Mutating an antibody Fv against a mycobacterial carrier protein

The target was a carrier domain-containing protein from Mycobacteriaceae. The site comprised a helix and the long, aspartate-rich loop that follows it.

Target sequence: MNPLDQAILSVIASLAPDHMAPVTVDSYLVDDLGYDSPRKMELVAALENRLQMRLKDPEIPLETVGEVIGWVSRHVGETA

Starting antibody Fv: VH: DVQLQESGPGLVKPSQSLSLTCTVTGYSLTRVRGRNWIRQFPGNKLEWMGYISKRENTYYNPSLKSRISITRDTSKNQFFLQLNSVTTEDTATYYCAIGIRHNSYWGQGTLVTVSA VL: DIVLTQSPTIMSVSPGEKVTLTCSASSSVMSSSVYWYQQKPGSSPKVWIYSNSKLASGVPARFSGSGSGTSYSLTISSMEAEDAASYFCLQLIFEQVTFGGGTKLELK

Predicted starting complex, target first:
């Protein structure tokens, strides 16, 4: 797992996993990890702070951990 | 208060299937994100067996993947374990557990003995 | 597969002594996925420390957790009689869910 993915996963896990649910790329933020709308907003803010970059609103709602990883990775690729 | 209770046969013969029910009271399973089965062997080692999500996605311990099935029935506030082809090495205390935020709530456990 | 190793299996400690329980992972894990459970005889396990360093509700301040990578620890600054229990570490990420083998902490 690359350092960017590890950083993203660390933020996702630190903010709100309901306990006893594995955090995987297939995990659903709401159903598997227990995110609600305020927690999703906190996730975006935490990712921006951790990565020191602005993240554009996603074109579609992000439902899974893998979708969050892909969304963030596209921003890093665009600015590089 | 949230309470969980395991139920099912305490004795199972080798090669048969072990089936357990977890009944949850004091909290709706529709609000739960993690529905888990864990077992504790003689000698106190704990093994996470598997999990079923709200969307019925299942995640199983690789050591059990060919033999295990976890299902749920939210209308009865219950979830279930089936373990096929049991051997005496499956003798353990079986727990059901759910996670709510940073805490877990476990049943009292039920001893299942596998013997001829 | 990730293996969590806790040694020793049993530890005897006098009242007032500092206790450090260790958990070693066979490969690097995310610290945020590391939990510690306490289990007393006749009871089911309960979350004691979550996300490596955060105390569960009702856990005395004498407990702390720390670590990163492959090395994690639970520390009790001053052992009390009520702290005698089995302690398990757990990793809950990457579809590899494991408990450590546990350390039984006894009062000397």

Initially, target His19 lay against the light chain and target Met20 against the heavy chain (numbering is sequential along each chain). All structures and effects on binding were computed, so they are plausible estimates and not measurements. Each variant was compared with its parent sequence, the best design up to that point.

The first variant combined heavy-chain R33K+R55F with light-chain Y35Q+V97Y. Arg33 had touched target Asp18, Asp31, Asp32 and Gly34, and Arg55 had paired with Asp31. Tyr35 had contacted target His19, while Val97 grazed Pro22. Predicted affinity was lower. No reliable complex emerged, but removing two positive charges beside an acidic loop may have contributed.

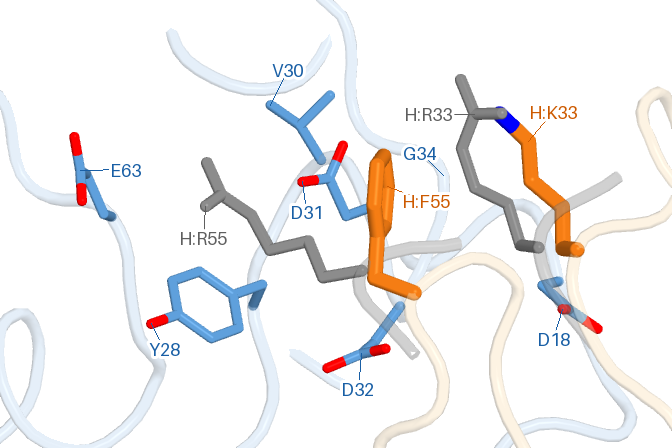
Heavy-chain R33K+R55F near target Asp18, Tyr28 and Asp31, with old side chains gray, new ones orange and target residues blue. In every panel, a dashed line is a polar contact in that particular model; the discussion ignores those that don't recur across predictions.

Heavy-chain E56G came next, with light-chain S33N+V97L. Glu56 and Ser33 had no stable contacts, and Val97 only brushed target Pro22. This variant scored above the parent sequence and replaced it. Asn33 hydrogen-bonded to the target backbone at Ser10 and Ser14, and Leu97 reached target Met20. Either longer side chain could explain the gain, the amide by engaging the helix or the leucine by covering a nonpolar residue.

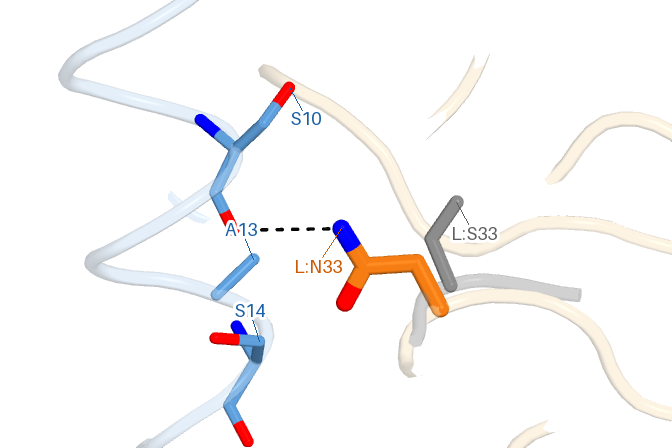
Light-chain S33N beside target Ser10, Ala13 and Ser14, with the old binder superimposed on the new pose.

Heavy-chain Y51L and light-chain N33D+Y35L altered that asparagine and two tyrosines, Tyr51 on target Ala21 and Pro22 and Tyr35 on target His19. Together they were expected to reduce affinity. Asp33 bonded to target Ser10 but lost the backbone bonds, Leu51 kept only Pro22, and Leu35 scarcely reached His19. Aspartate lacks the amide's hydrogen-bond donor, which probably mattered.

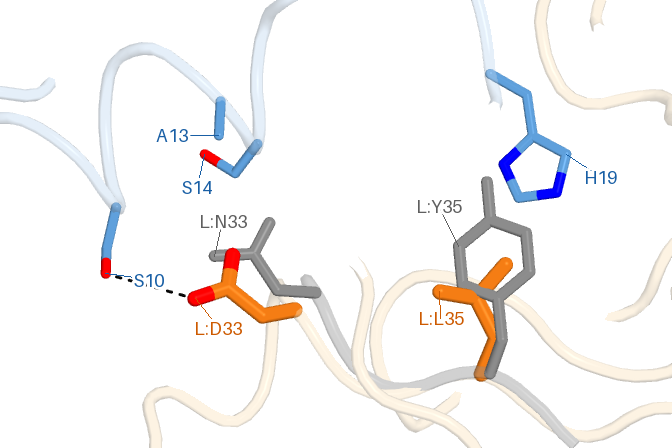
Light-chain N33D+Y35L with target Ser10, Ser14 and His19.

Light-chain N33H+L97F placed rings where Asn33 had bonded to the target helix and Leu97 had met target Met20. The pair scored below the parent sequence. Crowding was possible, although the complex was too uncertain to show it.

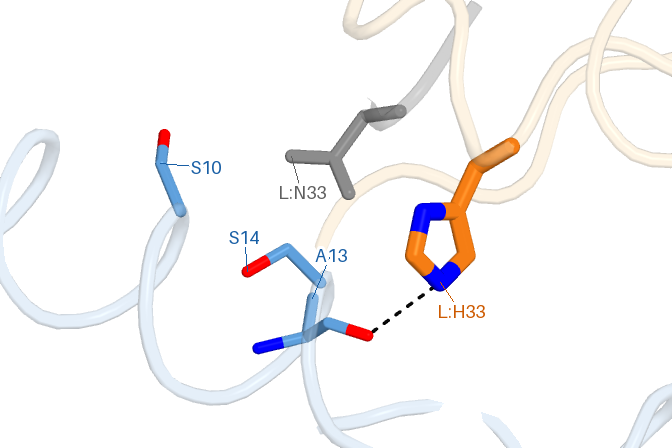
Light-chain N33H with target Ser10, Ala13 and Ser14.

Heavy-chain G34A+N57K+R101N was joined by light-chain I93E. Arg101 had bonded through its backbone to target Asp18 and His19, whereas Gly34, Asn57 and Ile93 only skimmed target Met20, Asp26 and Ser10, respectively. Predicted affinity was much higher, and all four mutations were kept. Ala34 rested on target Ala21, Lys57 formed a salt bridge with target Asp26, and Glu93 hydrogen-bonded to target Ser10. Light-chain Glu95 also gained a bond to the backbone of target Val25. These additions apparently outweighed the bonds lost at position 101 and elsewhere.

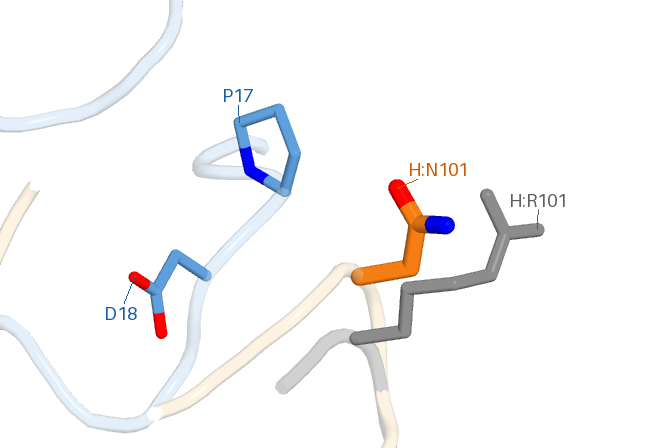
Heavy-chain R101N with target Pro17 and Asp18.

Heavy-chain Y59N+H102Y changed a tyrosine lying on target Thr24 and a histidine marginally touching target Pro17 and His19. The pair was expected to enhance affinity and entered the parent sequence. Asn59 preserved the Thr24 contact, while Tyr102 lay against target Pro17, bonded to it backbone to backbone, and hydrogen-bonded to target Arg39. The contacts suggested that Tyr102 helped, although it was never tested alone.

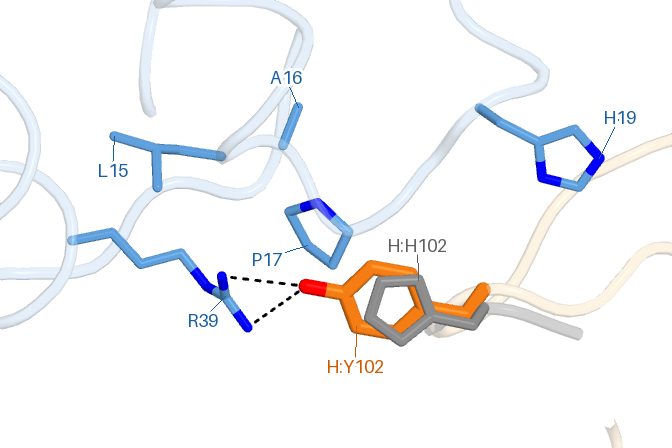
Heavy-chain H102Y with target Pro17, His19 and Arg39.

Heavy-chain N36D accompanied light-chain S32P+Y35H+E95D. Asn36 and Glu95 had bonded to the target backbone at Met20 and Val25, respectively; Ser32 had grazed target Ser14, and Tyr35 had contacted target His19. The variant scored far below the parent sequence. Pro32 and His35 made packing contacts, but both backbone bonds disappeared. Presumably Asp36 lacked the necessary donor and Asp95 the reach.

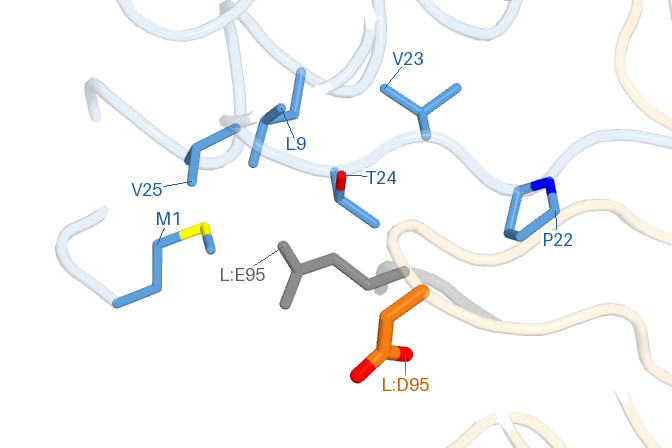
Light-chain E95D with target Met1, Leu9, Thr24 and Val25.

Light-chain M30E+F94Y+E95G again changed Glu95, along with Met30, which covered target Ser10, Val11, Ser14 and Arg50, and Phe94, which touched target Gln6. Predicted affinity was lower. Tyr94 retained its contact, but Glu30 and Gly95 hardly met the target, suggesting that lost packing and the lost Val25 bond were responsible.

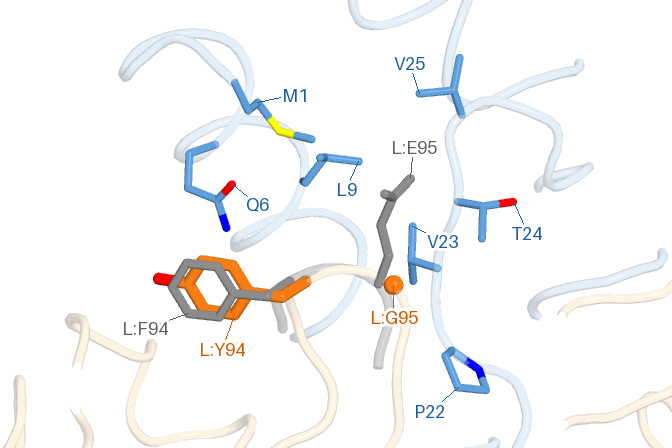
Light-chain F94Y+E95G with target Gln6, Thr24 and Val25.

In heavy-chain S53R+K57E, the serine had just reached target Asp32 and the lysine had paired with target Asp26. The changes were expected to reduce affinity. Arg53 gained a salt bridge to Asp32 and hydrogen bonds to target Thr24 and Ser27, but Glu57 lost the Asp26 pairing and put negative charge near Asp32. The charge reversal probably cost more than the arginine supplied.

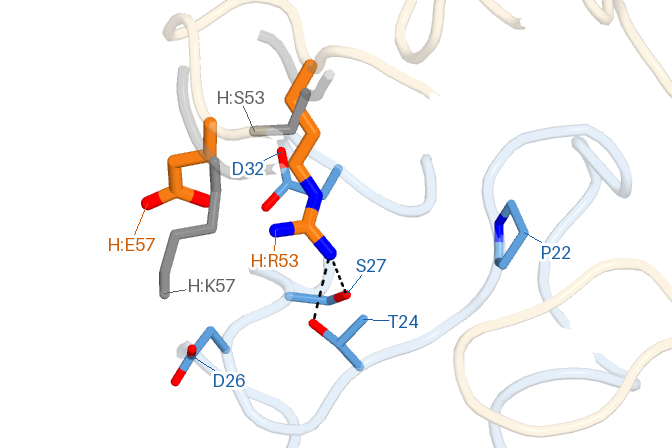
Heavy-chain S53R+K57E with target Thr24, Asp26, Ser27 and Asp32.

Heavy-chain G99I and light-chain F94T replaced a glycine grazing target Asp18 and Met20 and the ring on target Gln6. Predicted affinity was much lower. The antibody could not be placed with confidence; a branched side chain at position 99 may have obstructed the target loop.

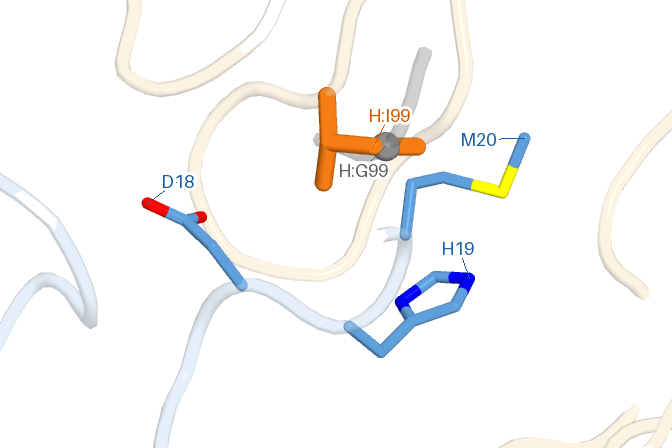
Heavy-chain G99I with target Asp18, His19 and Met20.

Heavy-chain N36K was combined with light-chain M30W+S32L+L97R. Asn36 and Leu97 had both contacted target Met20, while Met30 and, marginally, Ser32 met the target helix. This variant scored below the parent sequence. Trp30 and Leu32 kept similar contacts, Lys36 paired with target Asp18, and Arg97 bonded to the target backbone at His19 and Ala21. Losing the Met20 backbone bond and placing two charges beside that nonpolar residue may have outweighed these gains.

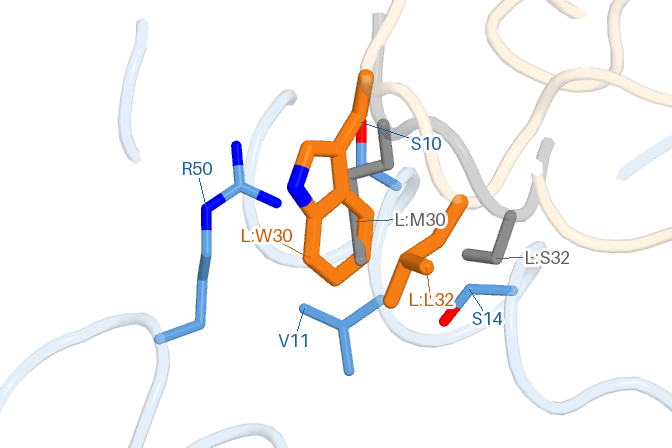
Light-chain M30W+S32L with target Ser10, Val11, Ser14 and Arg50.

Heavy-chain Y51V+N59E+G99K removed the tyrosine on target Ala21 and Pro22, the asparagine on target Thr24 and the glycine near target Met20. These mutations were expected to reduce affinity greatly. With no dependable structure, lost ring packing and crowding at position 99 remained conjectures.

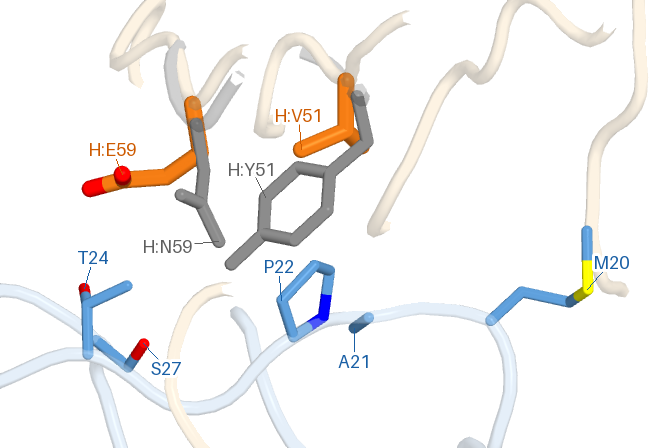
Heavy-chain Y51V+N59E with target Ala21, Pro22 and Thr24.

Heavy-chain S53Y+G99N and light-chain L92V enlarged two residues skirting target Asp32 and Met20 and shortened one resting on target His19. The result scored far below the parent sequence. Its binding geometry was unresolved, so contacts offered no explanation.

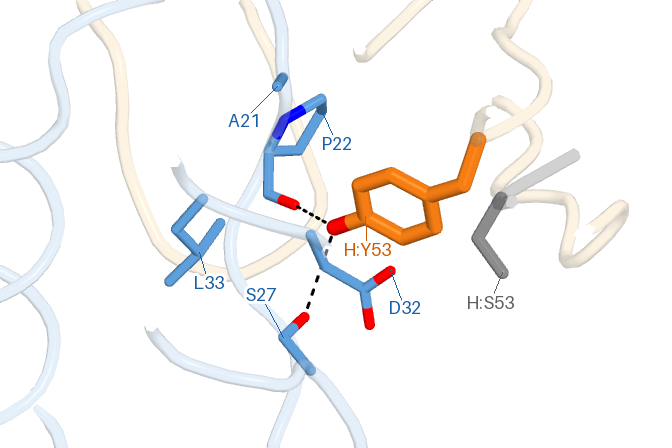
Heavy-chain S53Y with target Ala21, Ser27 and Asp32.

Heavy-chain A34N+R55Y+S104Q came with light-chain N33T. The old residues had engaged target Ala21, Asp31, Met20 and the helix backbone, respectively. Predicted affinity was far lower, and no trustworthy complex was obtained. As with R55F, an aromatic ring could not supply the charge that had paired with Asp31, one of several possible causes.

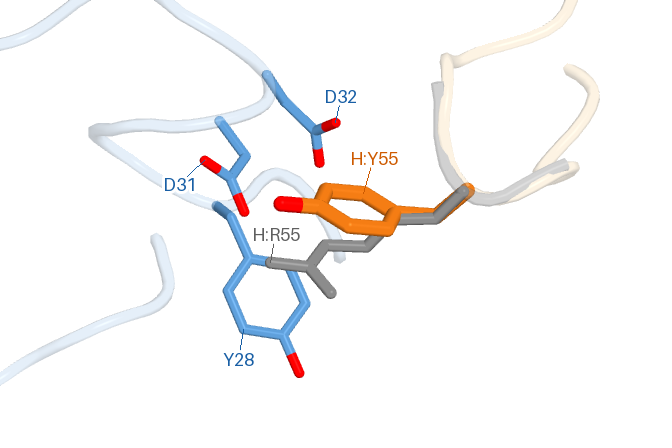
Heavy-chain R55Y near target Tyr28, Asp31 and Asp32, with the variant superimposed on the earlier design's pose.

Heavy-chain R33Q+G99A was paired with light-chain S32N+L92A. Arg33 had lain along target Asp32 to Gly34 and Leu92 against target His19, while Gly99 and Ser32 made only glancing contacts. The variant scored far below the parent sequence. Gln33 and Ala92 kept their partners, Ala99 met target Asp18 and Met20, and Asn32 met target Ser14, although heavy-chain Ser104 left Met20. The contacts did not explain so large a decline.

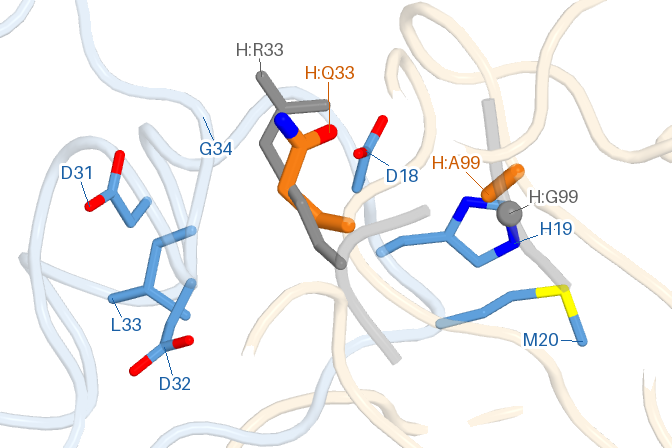
Heavy-chain R33Q+G99A with target Asp18, Met20 and Asp32.

Heavy-chain N36Y and light-chain Q96Y replaced the asparagine bonded to target Met20 and a glutamine brushing target Pro22. They were expected to reduce affinity sharply. Tyr96 stayed peripheral, and Tyr36 bonded to target Asp18 instead of Met20. Heavy-chain Tyr51 and Tyr102 also lost their bonds to the target backbone, suggesting that the added bulk displaced the loop.

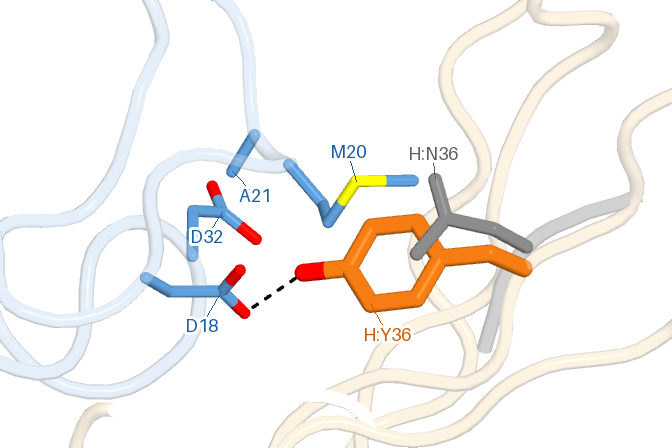
Heavy-chain N36Y near target Asp18, Met20 and Ala21, with the old binder superimposed on the new pose.

The best design carried heavy-chain G34A+E56G+N57K+Y59N+R101N+H102Y and light-chain S33N+I93E+V97L. It scored far above the starting antibody, and its interface was predicted with confidence.

Final sequence: VH: DVQLQESGPGLVKPSQSLSLTCTVTGYSLTRVRARNWIRQFPGNKLEWMGYISKRGKTNYNPSLKSRISITRDTSKNQFFLQLNSVTTEDTATYYCAIGINYNSYWGQGTLVTVSA VL: DIVLTQSPTIMSVSPGEKVTLTCSASSSVMSSNVYWYQQKPGSSPKVWIYSNSKLASGVPARFSGSGSGTSYSLTISSMEAEDAASYFCLQLEFEQLTFGGGTKLELK

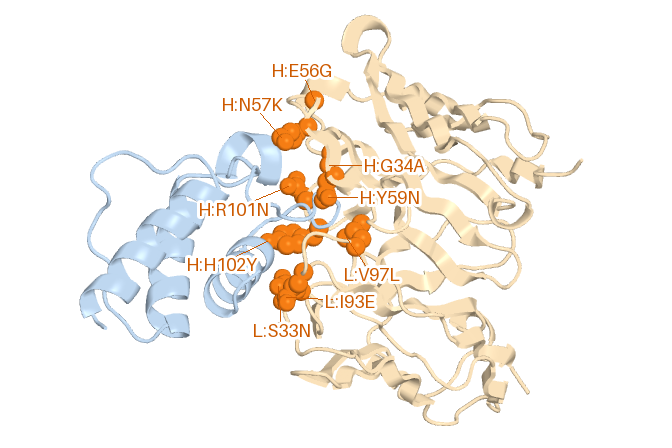
The final complex, with the target pale blue, the binder pale orange and side chains that differ from the start as orange spheres.

The predictions favored a binder that enclosed target His19 to Pro22. Light-chain Tyr35, Tyr37 and Leu92 surrounded the histidine, a medium-sized nonpolar light-chain Leu97 met the methionine, and heavy-chain Ala34 and aromatic Tyr51 covered the alanine and proline. Amides at heavy-chain 36 and light-chain 33 suited the exposed target backbone, and a tyrosine at heavy-chain 102 reached target Pro17 and Arg39.

Around this center, the predictions favored positive side chains at heavy-chain 55 and 57, opposite target Asp31 and Asp26. They also favored a nonpolar side chain at light-chain 30 against the helix, and glutamates at light-chain 93 and 95 bonding to target Ser10 and Val25. They disfavored negative charge beside the target aspartates, shortening light-chain Glu95, replacing either backbone-binding asparagine, and every side chain tried in place of heavy-chain Gly99. Because mutations always came in groups, each of these preferences remained an inference.